Side-chain swaps in a nanobody against a gammaproteobacterial regulatory protein

The target, a regulatory protein from Gammaproteobacteria: MNPVEFAVNAVGGQTAAAKICGKSAVAVWKWVQNGRLPRTEYTGKTKYSKLLAEHSNGRFTEKWLLQAANPDKELV

The starting nanobody, numbered sequentially along its chain: EVKLVESGGGLVQPGGSLRLSCAASGSISDLFSTGWYRQTPGKQRDLVADIIGLTDKNYGDSVKGRFTISRDNTKNTVYLQMNSLKPEDTAVYYCYGRLGTYTKYWGQGTQVTVSS

Modelled complex:
Amino acid sequence: MNPVEFAVNAVGGQTAAAKICGKSAVAVWKWVQNGRLPRTEYTGKTKYSKLLAEHSNGRFTEKWLLQAANPDKELV
Amino acid sequence: EVKLVESGGGLVQPGGSLRLSCAASGSISDLFSTGWYRQTPGKQRDLVADIIGLTDKNYGDSVKGRFTISRDNTKNTVYLQMNSLKPEDTAVYYCYGRLGTYTKYWGQGTQVTVSS
């Protein structure tokens, strides 16, 4: 299970995450499949990780999700 | 890169307790998950317990109710409190961390032996 999938499940699934972020379910599905948030999250232009964290009941933070869901930092 | 160092293993009688510690060289809050696996000779490493995110804790079925995982972010340390120990808990216990999707870190392992 990748970190994006964990966060999406924590807020109630893909449909719930889509509503929280103001995005389509397809967009959220792509984030889960790719194991990453949009690049605009990492530049700070969008705040999807903050919105997800706020609805997680304290299970994770914005910072945690941004760091965990960044596959470009992993050495594979 | 995160280096993990276990301590607290040893010999204990059945019914006894041990507390394992795992000190991390990098920020443990940067990890997707951290926790403990154990291995007996000739078998795969089995999940004992882990923490995912801030609060999500998971336990192997054989240790539920007896073992407790915890984390102290100010000390960059993960703990495993093992109570009501049984001979079948005898194994090498490894501290474990996962950066995100792929990257894993393992400690050197610490021997726990439960015997009369």
């Amino acid at each position: 299970m990748n970190p994006v999938e964990f966060a999406v499940n924590a807020v109630g699934g893909q449909t719930a995450a889509a509503k929280i972020c103001g995005k389509s379910a397809v967009a959220v599905w792509k984030w889960v499949q790719n194991g990453r948030l949009p690049r605009t999250e990492y530049t700070g232009k969008t705040k999807y990780s903050k919105l997800l964290a706020e609805h997680s009941n304290g299970r994770f933070t914005e910072k945690w999700l941004l760091q965990a869901a960044n596959p470009d930092k992993e050495l594979v | 890169e995160v280096k993990l160092v276990e301590s607290g293993g040893g010999l204990v009688q059945p019914g006894g307790s041990l507390r394992l510690s795992c000190a991390a060289s990098g920020s443990i809050s940067d990890l997707f998950s951290t926790g403990w696996y154990r291995q007996t000779p000739g078998k795969q490493r089995d999940l004992v317990a882990d923490i995912i995110g801030l609060t999500d804790k998971n336990y192997g079925d054989s240790v539920k109710g007896r073992f407790t995982i915890s984390r102290d972010n100010t000390k960059n340390t993960v703990y495993l409190q093992m109570n009501s120990l049984k001979p079948e808990d005898t194994a090498v216990y490894y501290c474990y961390g996962r950066l995100g999707t792929y990257t894993k870190y393992w400690g050197q392992g610490t021997q726990v032996t439960v015997s009369s």

Every structure and binding outcome here is a prediction from a modelled interface, not a measurement.

The first variant swaps G to S at position 53, in the nanobody's CDR2, where glycine only grazes the target's R59 and W64. By the model's reckoning, it is a weaker binder than its parent, the starting design. Serine meets target F6 and W64 and hydrogen-bonds to the R59 backbone, but the binder's L31 and L54 lose their backbone hydrogen bonds. Even a small side chain seems to unseat its neighbors here, so glycine stays.

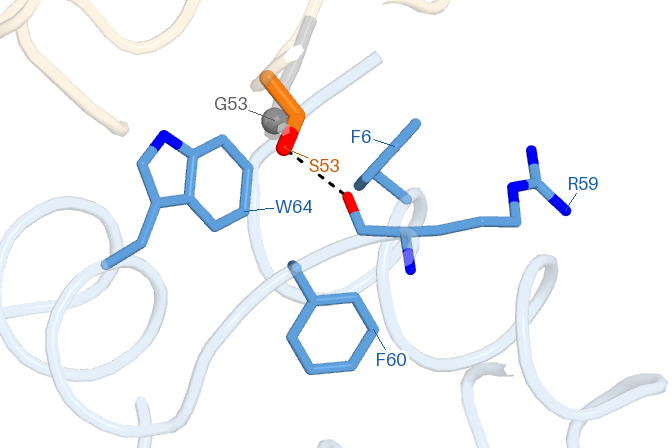
G53S beside target F6, R59, F60 and W64, with the old residue gray, the new one orange and the target's residues blue. Only one of the repeated predictions is pictured each time, with dashes for its possible hydrogen bonds; the text follows the consensus of the predictions, so the two can differ.

Three swaps come together next: L to P at position 31 in CDR1, D to Y at 56 in CDR2, and R to L at 98 in CDR3. L31 hydrogen-bonds through its backbone to target W64, D56 touches F6 and salt-bridges to R59, and R98 hydrogen-bonds to the M1 backbone. The model reports greatly impaired binding. It finds no reliable bound arrangement, so no single swap can be blamed, and the parent stands.

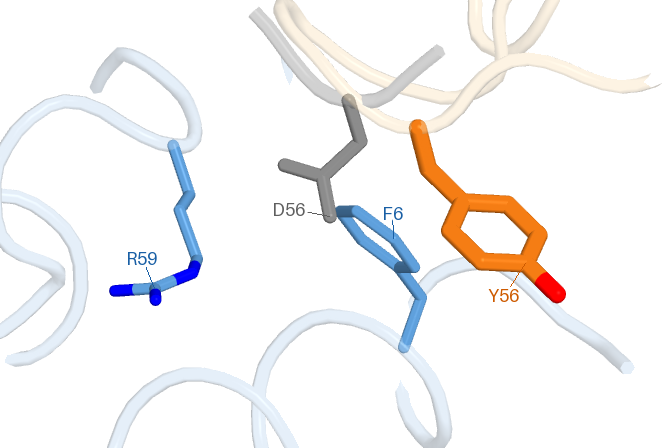
D56Y with target F6 and R59.

S to F at position 29 changes a CDR1 residue that just brushes target W64. Predicted affinity turns out about unchanged. The ring makes no more contact than serine did, probably because this position lies at the rim of the interface. Serine is kept.

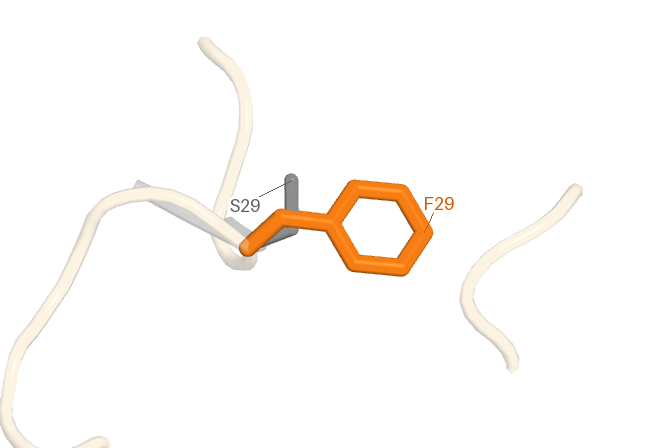
S29F, with no target residue near enough to draw.

Y to F at position 102 removes a hydroxyl from a CDR3 residue that rests against target E74 and V76 and bonds to E74 through its backbone. The change is predicted to hurt binding. Phenylalanine keeps the E74 contacts but loses V76, and the binder's T103 loses a hydrogen bond to E74. The hydroxyl may help position the loop, and tyrosine stays.

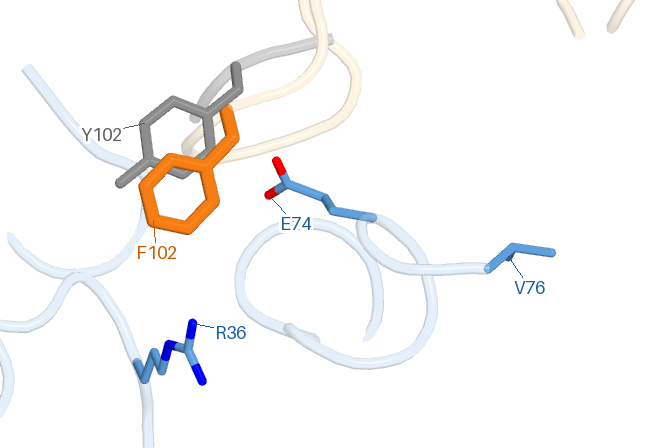
Y102F with target R36, E74 and V76.

I to Y at position 52 alters a CDR2 side chain lying against target F6. This variant is likely to bind far less avidly than the parent. Tyrosine reaches M1 as well as F6, and CDR3 gains bonds to the target's N34 and G35, but the binder's L31 loses its bond to W64. The larger ring may push the nanobody out of register, and the swap is dropped.

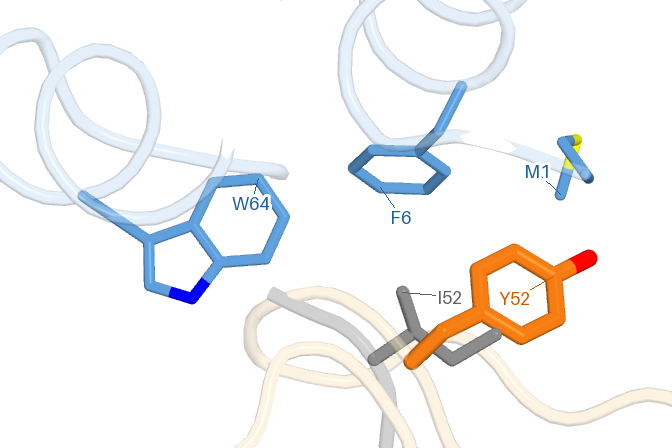
I52Y with target M1, F6 and W64.

T to F at position 55 replaces a CDR2 residue that skims target G58 and R59. The model rates this variant a much weaker binder, and it is set aside. The ring settles against R59, but the backbone bonds from binder L54 to R59 and from L31 to W64 both disappear. As at position 53, added bulk appears to cost more than the new contact repays.

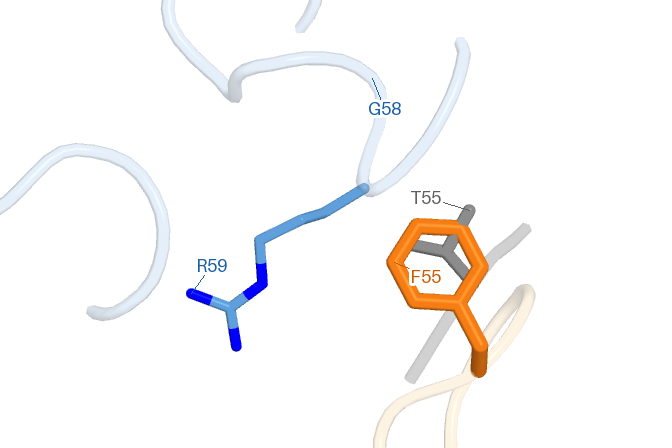
T55F with target G58 and R59.

T to G at position 101 strips the side chain from a CDR3 residue that touches target N2 and bonds to E74 through its backbone. The computed result is impaired binding. Glycine only grazes P3 and A68, the backbone bond is gone, and the binder's Y102 no longer rests against E74. Threonine's branched side chain may hold the loop in shape, and it is retained.

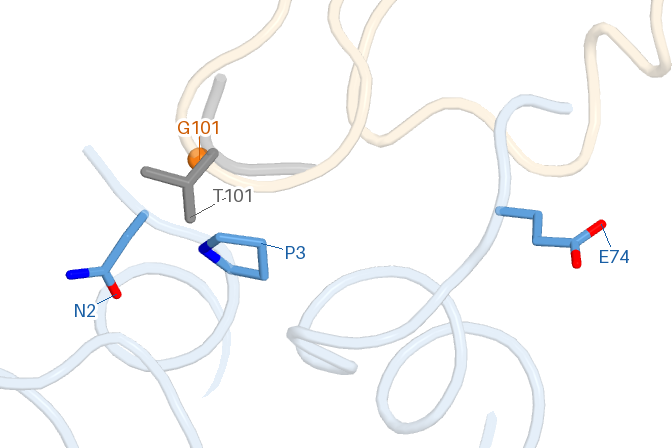
T101G with target N2, P3 and E74.

R to V at position 98 shortens the CDR3 residue that hydrogen-bonds to the target's M1 backbone. Predicted affinity is far lower, with no dependable complex to inspect. Valine, like the leucine tried earlier, has neither arginine's reach nor its side-chain hydrogen-bond donors, which could explain the loss. Arginine remains.

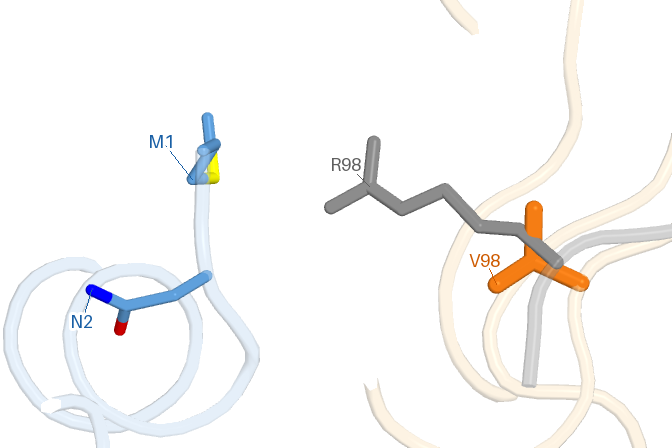
R98V with target M1 and N2.

T to D at position 103 changes a CDR3 residue that lies against target E74 and bonds to it through both backbone and side chain. The swap is expected to hurt binding severely, and the model cannot place the nanobody with confidence. A carboxylate replacing a hydroxyl beside the acidic E74 probably turns attraction into repulsion. The parent is kept.

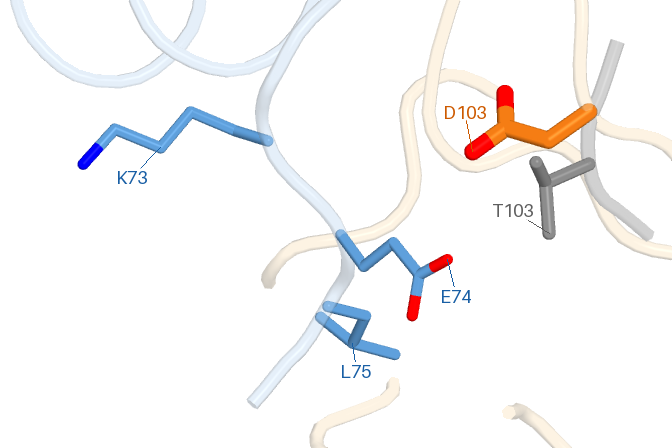
T103D with target K73, E74 and L75.

G to I at position 100 adds a side chain where CDR3 passes lightly over target P3, A68 and E74. The variant is likely to bind much less avidly, and no trustworthy binding mode emerges. Glycine stays: the loop may need its small size, or backbone angles that other residues adopt poorly.

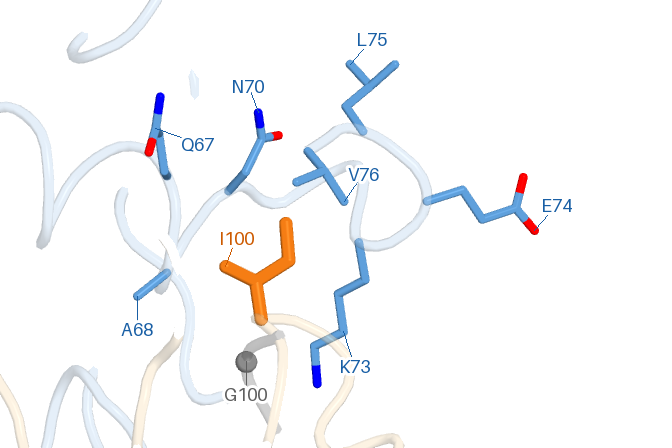
G100I with nearby target residues, including Q67, A68, E74 and L75.

S to E at position 29 revisits the serine that brushes target W64. By the model's reckoning, this variant is a stronger binder, and it becomes the parent. Glutamate makes only the same faint contact, so the contacts do not explain the gain. Since uncharged phenylalanine made no difference, a longer-range electrostatic effect is one possibility.

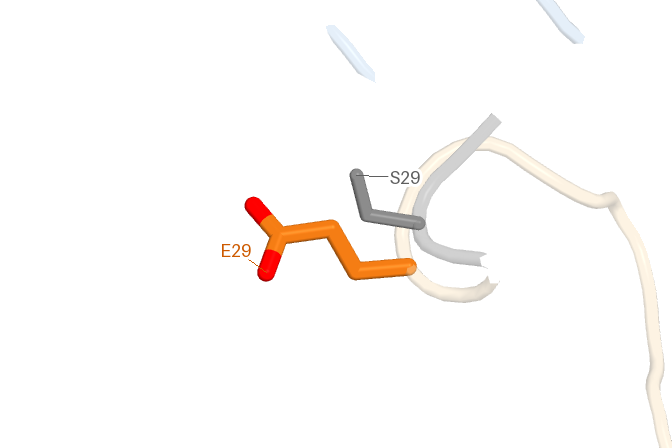
S29E, with no target residue close enough to show.

D to I at position 30 replaces a CDR1 residue that salt-bridges to target K63 and touches Q67. The model shows essentially unaltered binding. Isoleucine keeps the Q67 contact and gives up the salt bridge, which suggests that this ion pair contributes little. The swap is not carried forward.

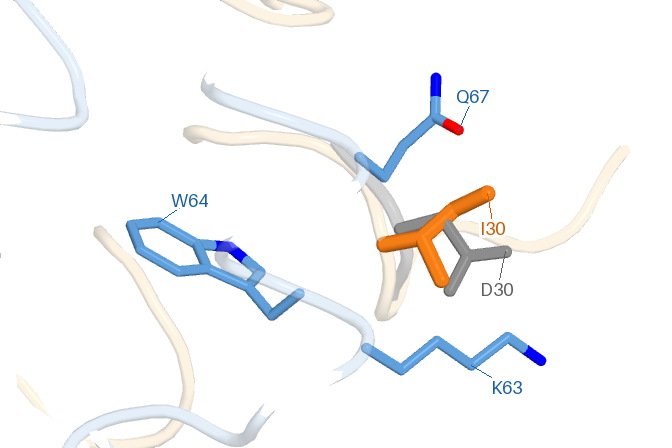
D30I with target K63, W64 and Q67.

D to N at position 30 exchanges that same K63 partner for an amide of similar shape. Computed affinity comes out higher, and this variant is the new parent. Asparagine lies against target K63 and W64, while the binder's Y102 gains contact with P71. With the charge apparently dispensable, a compact polar group may simply fit here better than aspartate or isoleucine.

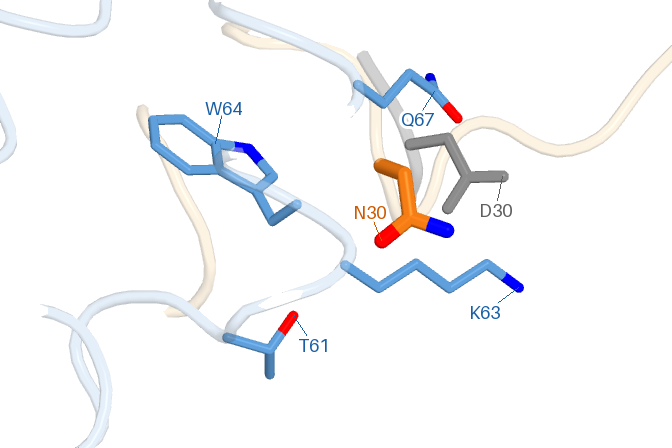
D30N with target T61, K63, W64 and Q67.

The next variant makes three CDR2 swaps: I to V at position 52, G to R at 53 and D to E at 56. In the parent, I52 and D56 touch target F6, D56 pairs with R59, and G53 skims R59 and W64. Together they are predicted to hurt binding badly, and none is kept. Arginine meets F6 and W64 and bonds to the R59 backbone, but the nanobody shifts, the salt bridge goes, and its N30 and L31 let go of W64. Crowding at 53 would fit the serine result, though the swaps cannot be separated.

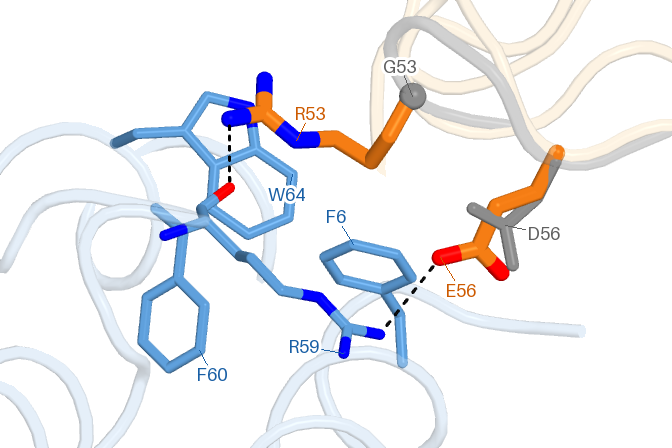
G53R and D56E with target F6, R59, F60 and W64, the old binder overlaid on the new pose.

G to Y at position 100 puts an aromatic ring on the CDR3 residue that grazes target P3, A68 and E74. This variant is likely to bind far less avidly than the parent, and its placement is unreliable. Branched and aromatic replacements fare alike, strengthening the inference that the loop needs glycine, which stays.

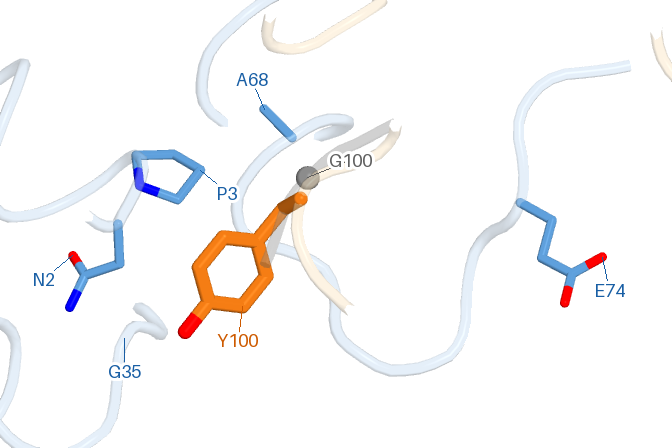
G100Y with target N2, P3, G35, A68 and E74.

G to Y at position 53 places the same ring in CDR2, where glycine lightly meets target R59 and W64. The model judges this a much weaker binder, so the parent stands. Tyrosine joins the target's aromatic F6, F60 and W64, but the nanobody moves, and its N30 and L31 again lose W64. Although the chemistry matches, there seems to be too little room.

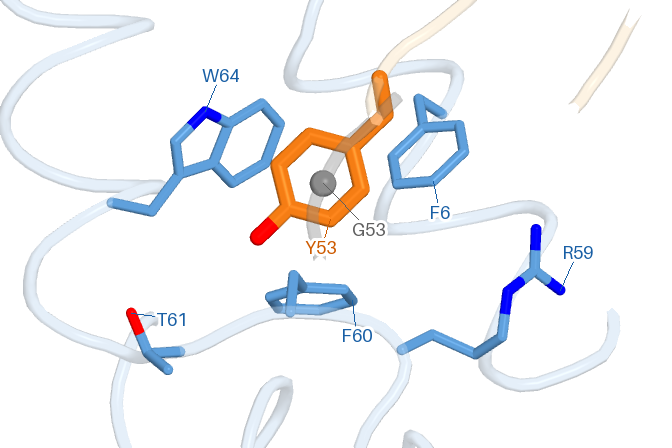
G53Y with target F6, R59, F60, T61 and W64.

Another variant combines L to F at position 31, T to V at 34 and L to M at 54. In CDR1, L31 bonds to target W64 through its backbone and T34 has no steady target contact. In CDR2, L54 shares a backbone bond with R59 and touches F60 and T61. The prediction is improved binding, and all three swaps pass into the parent. F31 keeps the bond, V34 still makes no steady contact, and M54 holds leucine's contacts while also lying against R59 and W64. Flexible methionine may fill this patch without displacing the backbone, but no variant isolates its contribution.

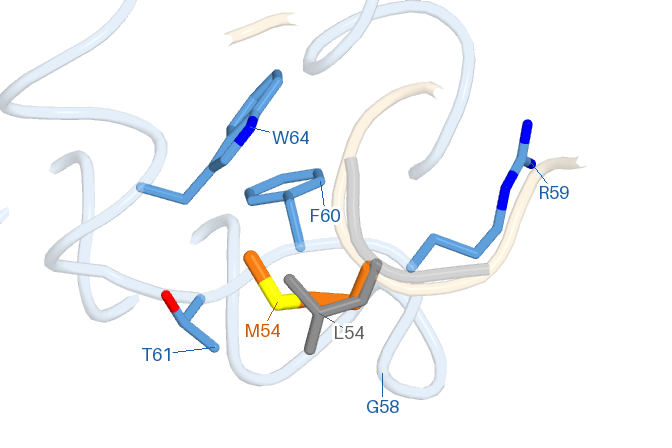
L54M with target G58, R59, F60, T61 and W64.

F to P at position 31 changes the residue whose backbone bonds to target W64. Modelled affinity falls sharply, and phenylalanine is retained. The bond survives, but the binder's N30 loses K63 and its Y102 loses P71 and L75. Proline, also present in the earlier three-swap variant that fared poorly, may constrain CDR1 in a way that disturbs the wider fit.

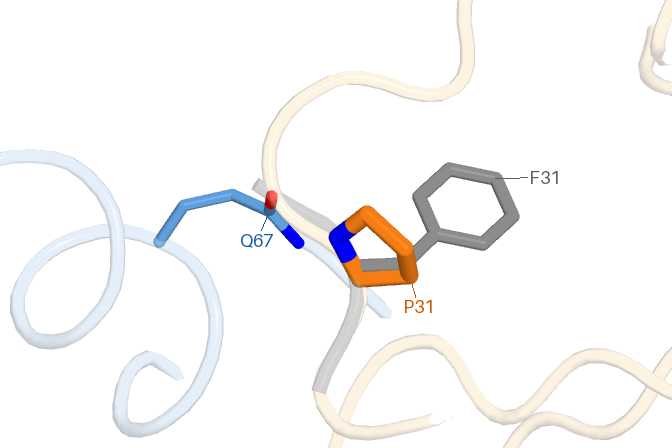
F31P with target Q67.

F to N at position 32 replaces a CDR1 ring nestled against target P3, F6 and W64. The change is predicted to hurt binding greatly, and no credible complex is found. A small polar amide probably cannot cover this hydrophobic patch, so phenylalanine stays.

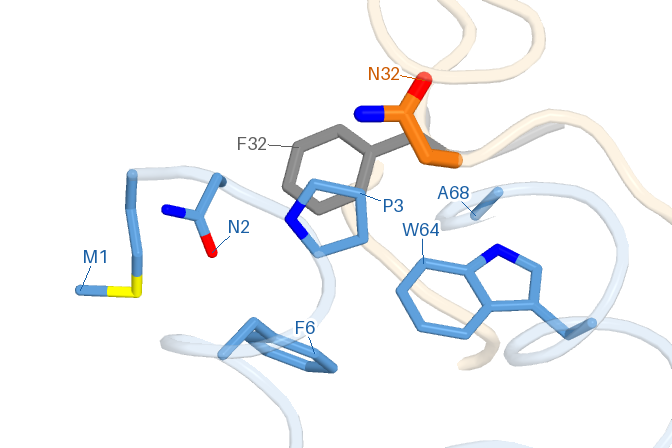
F32N with target M1, N2, P3, F6, W64 and A68.

The best design overall carries E29, N30, F31, V34 and M54. It has a confidently modelled interface and is predicted to bind far better than the start.

Its sequence: EVKLVESGGGLVQPGGSLRLSCAASGSIENFFSVGWYRQTPGKQRDLVADIIGMTDKNYGDSVKGRFTISRDNTKNTVYLQMNSLKPEDTAVYYCYGRLGTYTKYWGQGTQVTVSS

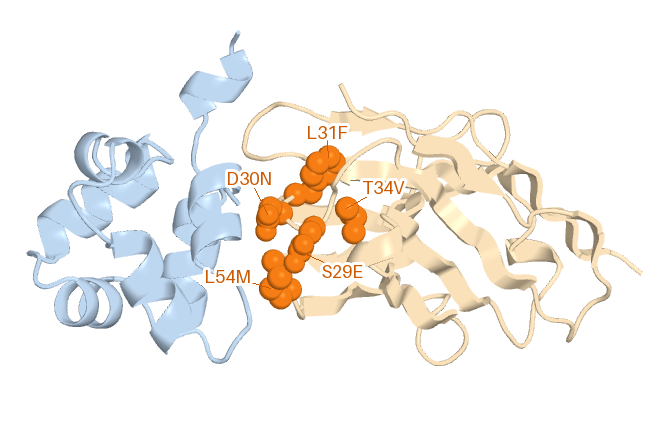
The whole final complex, with the target pale blue, the binder pale orange and side chains that differ from the start shown as orange spheres.

Against this target, the predictions favor nonpolar cover for P3, F6 and W64, supplied by the binder's aromatic F32 and compact I52. They favor preserving the backbone bonds from binder position 31 to W64 and from 54 to R59, with phenylalanine and methionine at those positions supported only as a set with V34. In CDR1 they also prefer glutamate at 29 and a neutral amide at 30, near target K63, W64 and Q67. The binder's D56 keeps its salt bridge to R59, though it is never tested alone. In CDR3, the predictions favor the long donor R98 for the target's M1 backbone, and the hydroxyl-bearing T101, Y102 and T103 around target E74.

They disfavor replacing the binder's glycines at 53 and 100, large rings at 52 or 55, proline at 31 and a negative charge at 103. A new contact seems to be of little value here when it costs the backbone hydrogen bonds that seat the loops.